Side-chain variants of a minibinder against a bacterial DUF5678 domain-containing protein

The surface that the binder covers on its target, a bacterial DUF5678 domain-containing protein, is assembled from separate parts of the chain. Loop and helix residues near the N terminus combine with a later helix, the loop that follows it and a short stretch of strand. The binder is a 94-residue minibinder with three helices. All structures and outcomes here are computed, so every change in binding is a prediction and not a measurement.

Target sequence: MRDSRWDPADTVKCEQIWKEYQQQHDLSARYGQTAGIDPKTGRIWFGESIRDVVNQREAEGLKSPLFFERVGHETYYLKGGRR

Starting binder sequence: GILKELLEELREVIARFRAIENGEISLSAEELEELLDEAEERLEELRDKLEEAIEAEDEAGENEGLEEAEVYYTMQNGHRIIRRFRERLAAAAQ

The predicted pose of the binder on its target:
Amino acid sequence: MRDSRWDPADTVKCEQIWKEYQQQHDLSARYGQTAGIDPKTGRIWFGESIRDVVNQREAEGLKSPLFFERVGHETYYLKGGRR
Amino acid sequence: GILKELLEELREVIARFRAIENGEISLSAEELEELLDEAEERLEELRDKLEEAIEAEDEAGENEGLEEAEVYYTMQNGHRIIRRFRERLAAAAQ
Repeated sequence: MRDSRWDPADTVKCEQIWKEYQQQHDLSARYGQTAGIDPKTGRIWFGESIRDVVNQREAEGLKSPLFFERVGHETYYLKGGRR
Repeated sequence: GILKELLEELREVIARFRAIENGEISLSAEELEELLDEAEERLEELRDKLEEAIEAEDEAGENEGLEEAEVYYTMQNGHRIIRRFRERLAAAAQ
């Protein structure tokens, strides 16, 4: 049985996890990759696509919901630093 | 299947807000707040249907996970765009 209950608060939690991860890690080598974030554990998988991340999770026997981000997208869009 | 239908409904919710964001549809602040409230309720309804559909496909051994992941991703985007509009409305009220 899968723990698949999705909660809107998990979106906010995963965005916070992702923001902190980006602040603590240099992701330039992963630009354009897909990150899958598990809100319950805080684990992050990286892959070339959503399918790639799902396949990695299935190989570990995991099927719980993930939240997805595209590496580099949030940094450019959300920084607004140049102005 | 039911997951495909849910994905289409989610995409329609998002498309309305993208049209507003792009300036293709113009709404008053009051109209936009009403639309945001309605969209949040709709996303909660769709979430409940999604959980039921996933459970049914898991029992049948037919869930490969990709459609489910796409639905979750699309739902995430729906919540993000709603929050973005609410933040913009709050900022404009200052």

All edits are to the binder, and each variant is made from the best design so far and compared with it. The calculation cannot place the starting design on the target with confidence, so its side chains have no assignable contacts.

The first variant changes Ala69 to Ile in helix 3, replacing a methyl group with a larger, branched hydrocarbon. Predicted affinity falls. The variant has no reliable placement either, so contacts cannot explain the result. The position may have little room, or branching close to the backbone may suit the helix less well than alanine does.

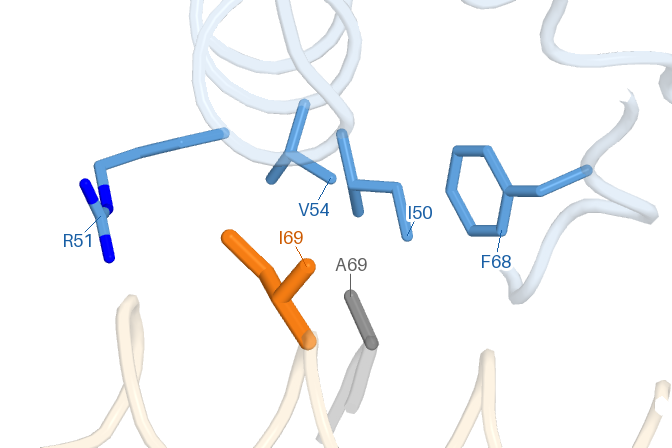
Ala69 to Ile, with the old side chain in gray, the new one in orange, and target Ile50, Arg51, Val54 and Phe68 in blue. Throughout, dashed lines are the polar contacts of just the one model drawn; only those that persist from model to model count as bonds in the text.

The next variant combines His79 to Arg with Arg88 to Gly, both in helix 3. The pair is disfavored by the calculation, and the binding mode stays uncertain. Glycine tends to destabilize helices, and arginine is longer and more consistently charged than histidine, so either edit could be responsible.

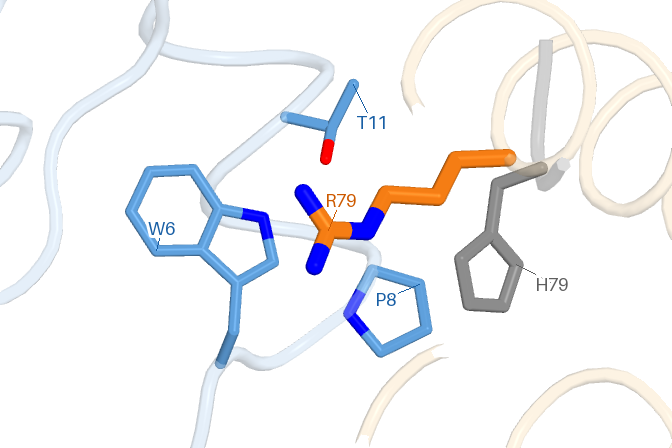
His79 to Arg, shown with target Trp6, Pro8 and Thr11.

Tyr72 to Gln and Gln76 to Leu alter neighboring turns of helix 3. The predicted effect is negative, and no new contacts can be assigned. One edit removes an aromatic ring and the other an amide capable of hydrogen bonding. This face of the helix may need one or both where they were.

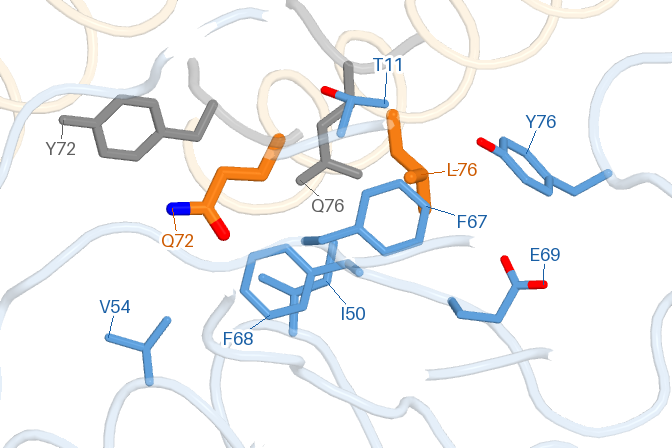
Tyr72 to Gln and Gln76 to Leu, with target residues including Thr11, Ile50, Phe67 and Phe68.

Gln76 to Leu is then paired with Arg88 to Gln, which removes a positive charge late in helix 3. Predicted affinity decreases, again without a dependable model of the complex. Two unfavorable variants now share Leu76, which suggests a preference for glutamine there, although neither tests the edit alone.

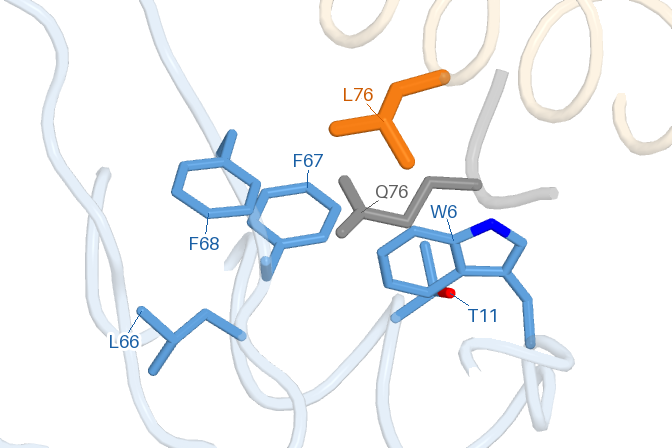
Gln76 to Leu, shown with target Trp6, Thr11, Leu66, Phe67 and Phe68.

In helix 2, Glu51 to Val exchanges an acidic side chain for a small hydrophobic one. Predicted affinity is essentially unchanged, and the edit is not kept. Because neither design has a settled position on the target, this says little about what the glutamate could do in a formed interface.

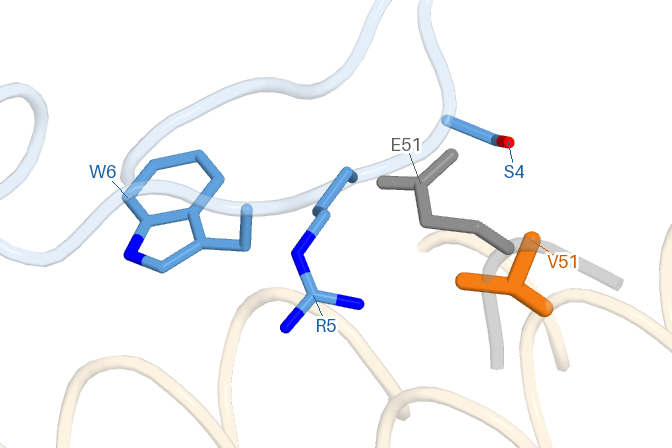
Glu51 to Val, shown with target Ser4, Arg5 and Trp6.

Ala69 to Leu and Met75 to Tyr introduce a larger aliphatic group and an aromatic ring into helix 3. The combination is predicted to be harmful, and its contacts remain undefined. As with isoleucine, limited space at position 69 is a possible reason, but the tyrosine may also contribute.

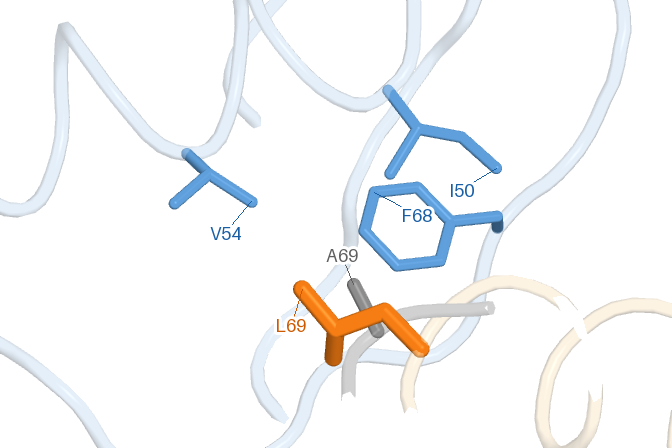
Ala69 to Leu, shown with target Ile50, Val54 and Phe68.

Glu21 to Asp shortens an acidic side chain in helix 1, while Leu66 to Glu puts a charge in place of a hydrocarbon in helix 3. Predicted affinity falls, with no trustworthy placement to interpret. Position 66 may need a nonpolar residue, or aspartate, a poorer helix former than glutamate, may weaken helix 1.

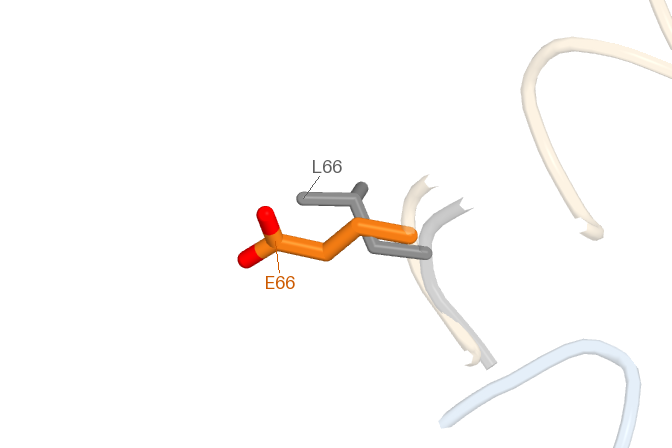
Leu66 to Glu, with the old binder superimposed on the new pose and no target residue near enough to draw.

His79 to Ile, made alone, replaces a polar ring in helix 3 with a branched hydrocarbon. The edit is predicted to be harmless but brings no gain, so histidine stays. The complex is still poorly defined, and the tolerance seen here applies only to this background.

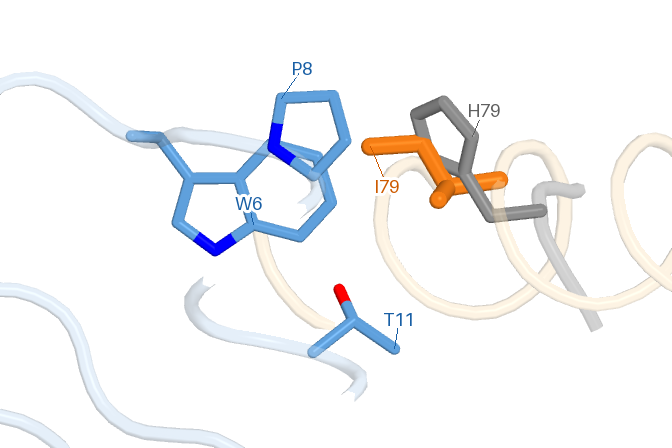
His79 to Ile, shown with target Trp6, Pro8 and Thr11.

Glu68 to Ala and Met75 to Ile remove a negative charge from helix 3 and exchange a flexible side chain for a branched one. The calculation disfavors the pair. There are no reliable contacts to account for this, and the effects of the two edits cannot be separated.

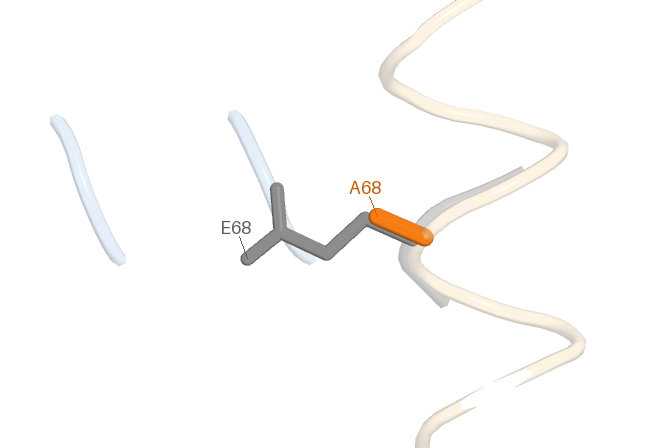
Glu68 to Ala, with the old binder overlaid on the new pose and no target residue within drawing range.

Arg80 to Tyr substitutes a neutral aromatic ring for a long, positively charged side chain in helix 3. Predicted affinity decreases, and the starting design remains the best so far. The variant's position on the target is uncertain, but the loss suggests that the charge or reach of arginine is useful here.

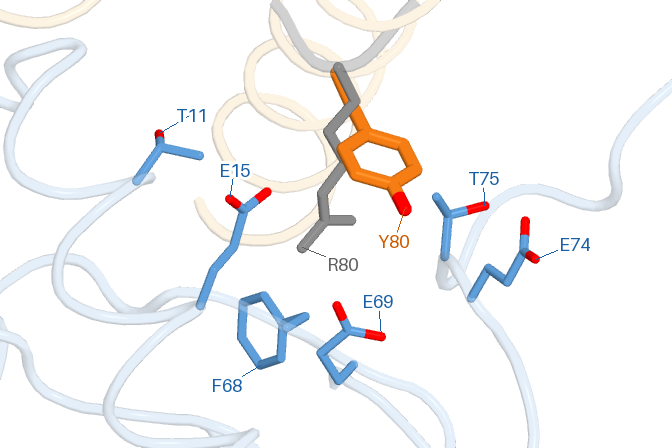
Arg80 to Tyr, with target residues including Thr11, Glu15, Phe68 and Glu69.

Leu66 to Met and Tyr73 to Phe change two helix 3 residues that have no assigned partners in the starting design. Predicted affinity rises, and this variant becomes the best design so far. The binder now adopts a well-defined position, with Met66 resting against target Ile50 and Arg51, and Phe73 against target Ile50 and Phe68. Flexible methionine may adapt to the isoleucine and the aliphatic part of the arginine, while removing the tyrosine hydroxyl may spare a polar group from burial in a nonpolar patch. Both edits are carried forward, and neither can be credited alone.

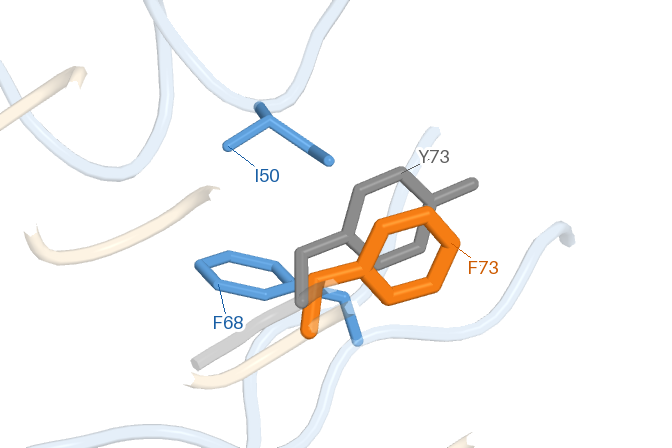
Tyr73 to Phe, shown with target Ile50 and Phe68.

Met75 to Ile is next made by itself, at a helix 3 position where methionine only grazes target Trp6. The predicted effect is positive, and the edit is retained. Isoleucine makes equally marginal contact with that tryptophan, so direct packing does not explain the gain. Elsewhere, binder Arg47 acquires a hydrogen bond to the backbone of target Trp6, which may reflect a small adjustment in how the helices sit. The earlier loss with Ile75 could therefore have come from the accompanying Glu68 to Ala or from the different background.

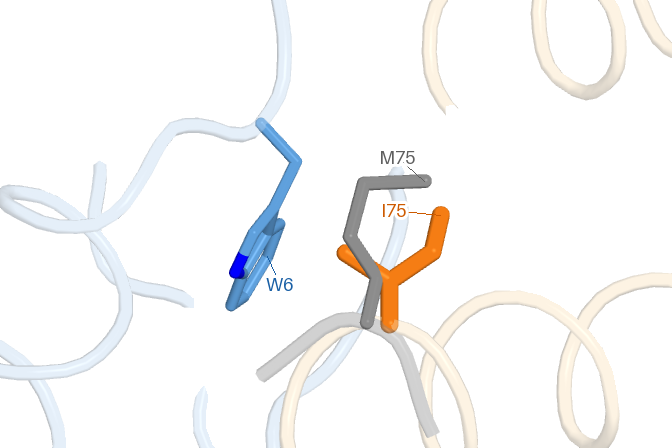
Met75 to Ile, shown with target Trp6.

Arg80 to Gln changes a helix 3 residue that now forms salt bridges with target Glu15 and Glu69 and lies against target Thr11 and Phe67. Predicted affinity falls sharply, and the binder can no longer be placed reliably. Glutamine is shorter and neutral, so it cannot form salt bridges with these carboxylates. Together with the tyrosine result, this points to a need for a long, positive side chain, and Arg80 is kept.

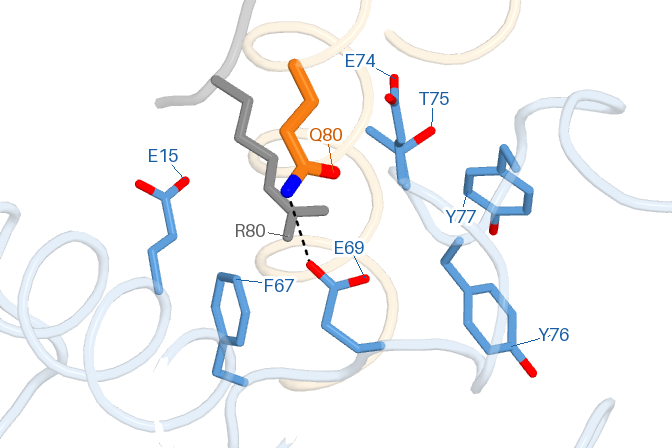
Arg80 to Gln, with target residues including Glu15, Phe67 and Glu69.

Ile54 to Glu alters a helix 2 residue that has no persistent contact with the target. The edit is strongly disfavored by the calculation and is dropped. The binding mode becomes uncertain, although the isoleucine had no steady interaction across the interface to lose. It may instead help pack the binder's own helices, in which case a carboxylate could disturb the fold that presents the binding surface.

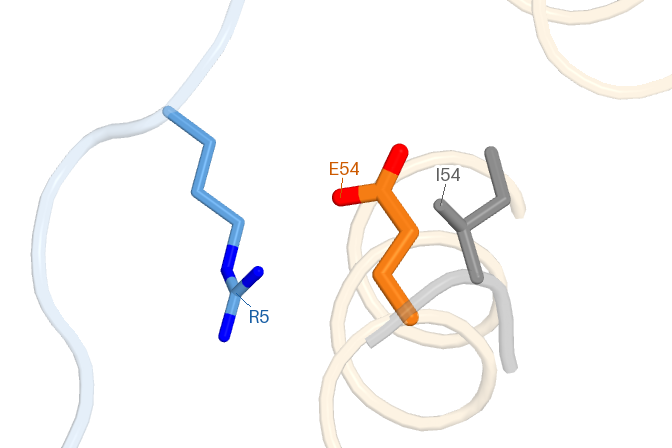
Ile54 to Glu, with the variant superimposed on the earlier design's pose and target Arg5 drawn.

Glu68 to Gln replaces an acid with its amide in helix 3, where the glutamate lightly brushes target Lys63, Ser64 and Pro65. Predicted affinity increases, making this the best design so far. Gln68 forms a hydrogen bond to the backbone of target Lys63. A likely reason is that an amide can donate a hydrogen bond to a backbone carbonyl, which a carboxylate cannot. A nearby lysine thus does not always call for an acidic partner, since its main chain may be the part within reach.

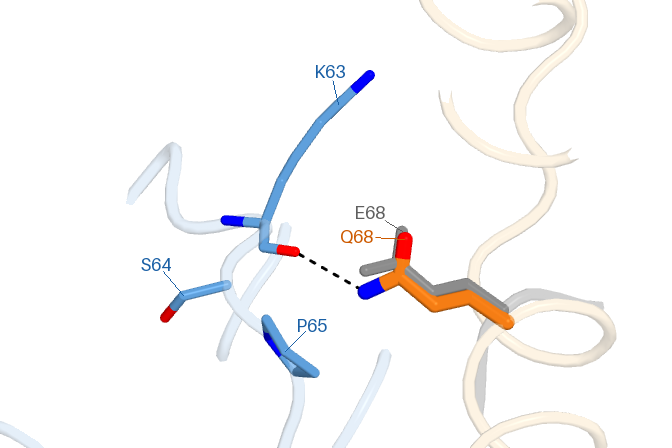
Glu68 to Gln, shown with target Lys63, Ser64 and Pro65.

His79 to Ile and Arg80 to Asp are made together in helix 3. The histidine sits against target Trp6, Asp7, Pro8 and Thr11 and hydrogen bonds to the threonine, while the arginine pairs with target Glu15 and Glu69 and contacts target Phe67. The predicted effect is strongly negative, and neither edit is kept. The complex loses its defined arrangement, plausibly because aspartate brings a negative charge toward the target's glutamates. A large loss has already followed from replacing Arg80 alone, so the contribution of Ile79, neutral in the starting design, is unresolved.

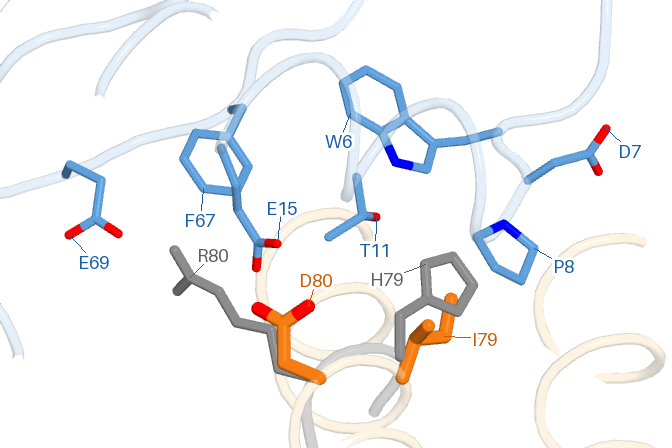
His79 to Ile and Arg80 to Asp, overlaid on the earlier design's pose with target Trp6, Asp7, Pro8, Thr11, Glu15, Phe67 and Glu69.

Glu51 to His in helix 2 is combined with Gln68 to Arg in helix 3. The glutamate lies along target Arg5, forms a salt bridge with it and hydrogen bonds to the backbone of target Trp6, while the glutamine bonds to the backbone of target Lys63. Predicted affinity decreases greatly, and the variant is set aside. His51 still touches target Arg5 but makes neither polar interaction, and Arg68 only skims target Lys63. Binder Tyr72 gains a hydrogen bond to the backbone of target Ser4, and binder Phe73 regains contact with target Phe68, evidently without compensating. The lost polar interactions and a new positive charge beside a lysine probably explain the result, though the share of each edit is unknown.

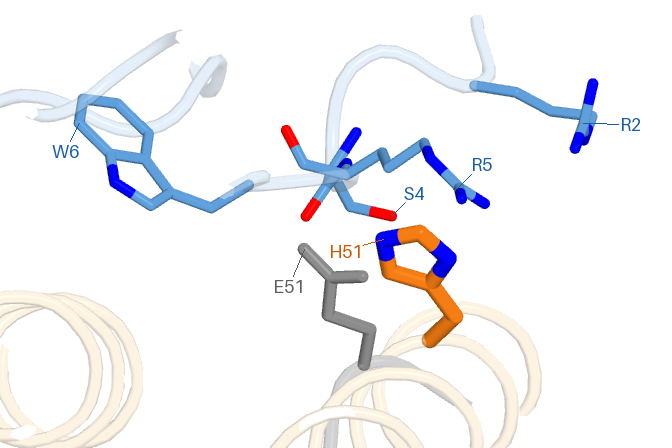
Glu51 to His, shown with target Arg2, Ser4, Arg5 and Trp6.

Ala69 to Gly removes the helix 3 methyl group that rests on target Phe68. The edit is predicted to be very harmful and is not kept. The binder loses its reliable placement, perhaps through lost packing and a more flexible helix. With the isoleucine and leucine variants, this suggests a close fit for alanine.

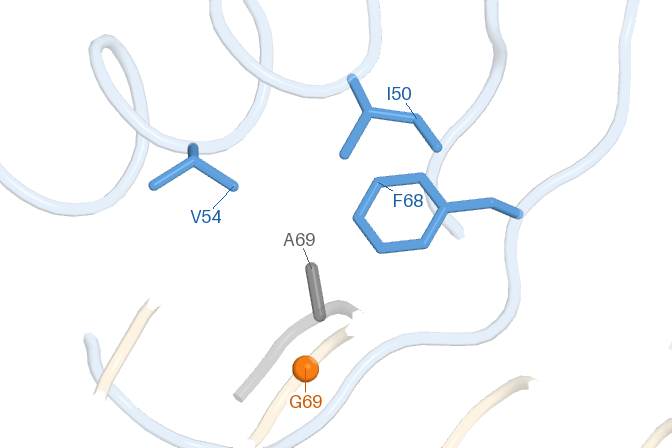
Ala69 to Gly, overlaid on the earlier design's pose with target Ile50, Val54 and Phe68.

Leu27 to Tyr changes a binder loop residue that makes no lasting contact with the target. The predicted effect is neutral, and leucine is retained. Tyrosine does not engage the target either, consistent with a tolerant position outside the interface.

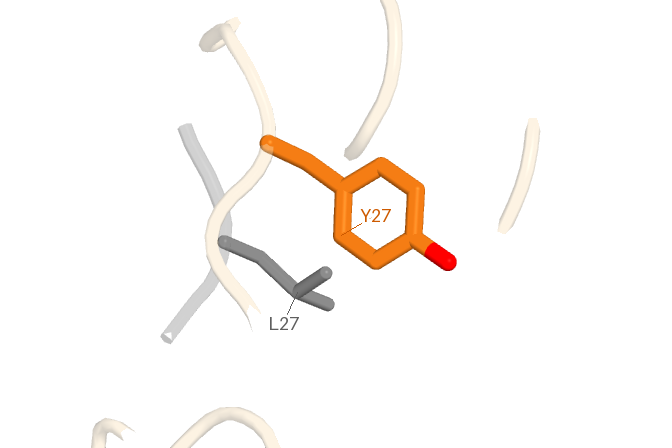
Leu27 to Tyr, with no target residue close enough to draw.

The best design overall carries Leu66 to Met, Glu68 to Gln, Tyr73 to Phe and Met75 to Ile. Its predicted affinity is far above that of the start, and its interface is modelled with confidence.

Final binder sequence: GILKELLEELREVIARFRAIENGEISLSAEELEELLDEAEERLEELRDKLEEAIEAEDEAGENEGMEQAEVYFTIQNGHRIIRRFRERLAAAAQ

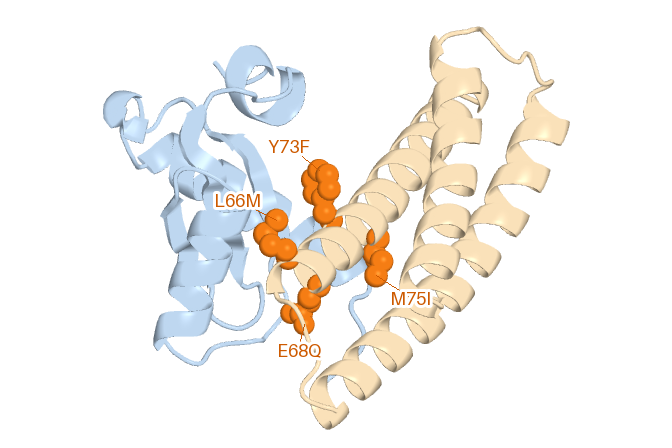
The final complex, with the target in pale blue, the binder in pale orange and side chains that differ from the start as orange spheres.

The predictions favor a binder with a closely packed center flanked by complementary charges. On helix 3, Met66 covers target Ile50, Arg51 and Val54, Ala69 fits against target Phe68, and Tyr72 lies on target Trp6 and Pro65. Phe73 and Ile75 belong to the favored design, although neither is among its steady final contacts. Hydrogen bonds run from Gln68 and Gln76 to the backbone of target Lys63 and Leu66, respectively, and from His79 to target Thr11.

The clearest charge preference is for arginine at binder position 80, bridging target Glu15 and Glu69, with binder Arg83 also pairing with the former. On helix 2, Asp48, Glu51 and Glu52 surround target Arg5, Arg47 pairs with target Asp7, and Asp58 with target Lys63, though most of these pairings are untested by edits. The calculations argue against neutral or acidic residues at position 80, glycine or added bulk at 69, and an acid in place of Ile54. Less certainly, because the edits came in pairs, they also discourage glutamate at 66, arginine at 68, leucine at 76 and histidine at 51.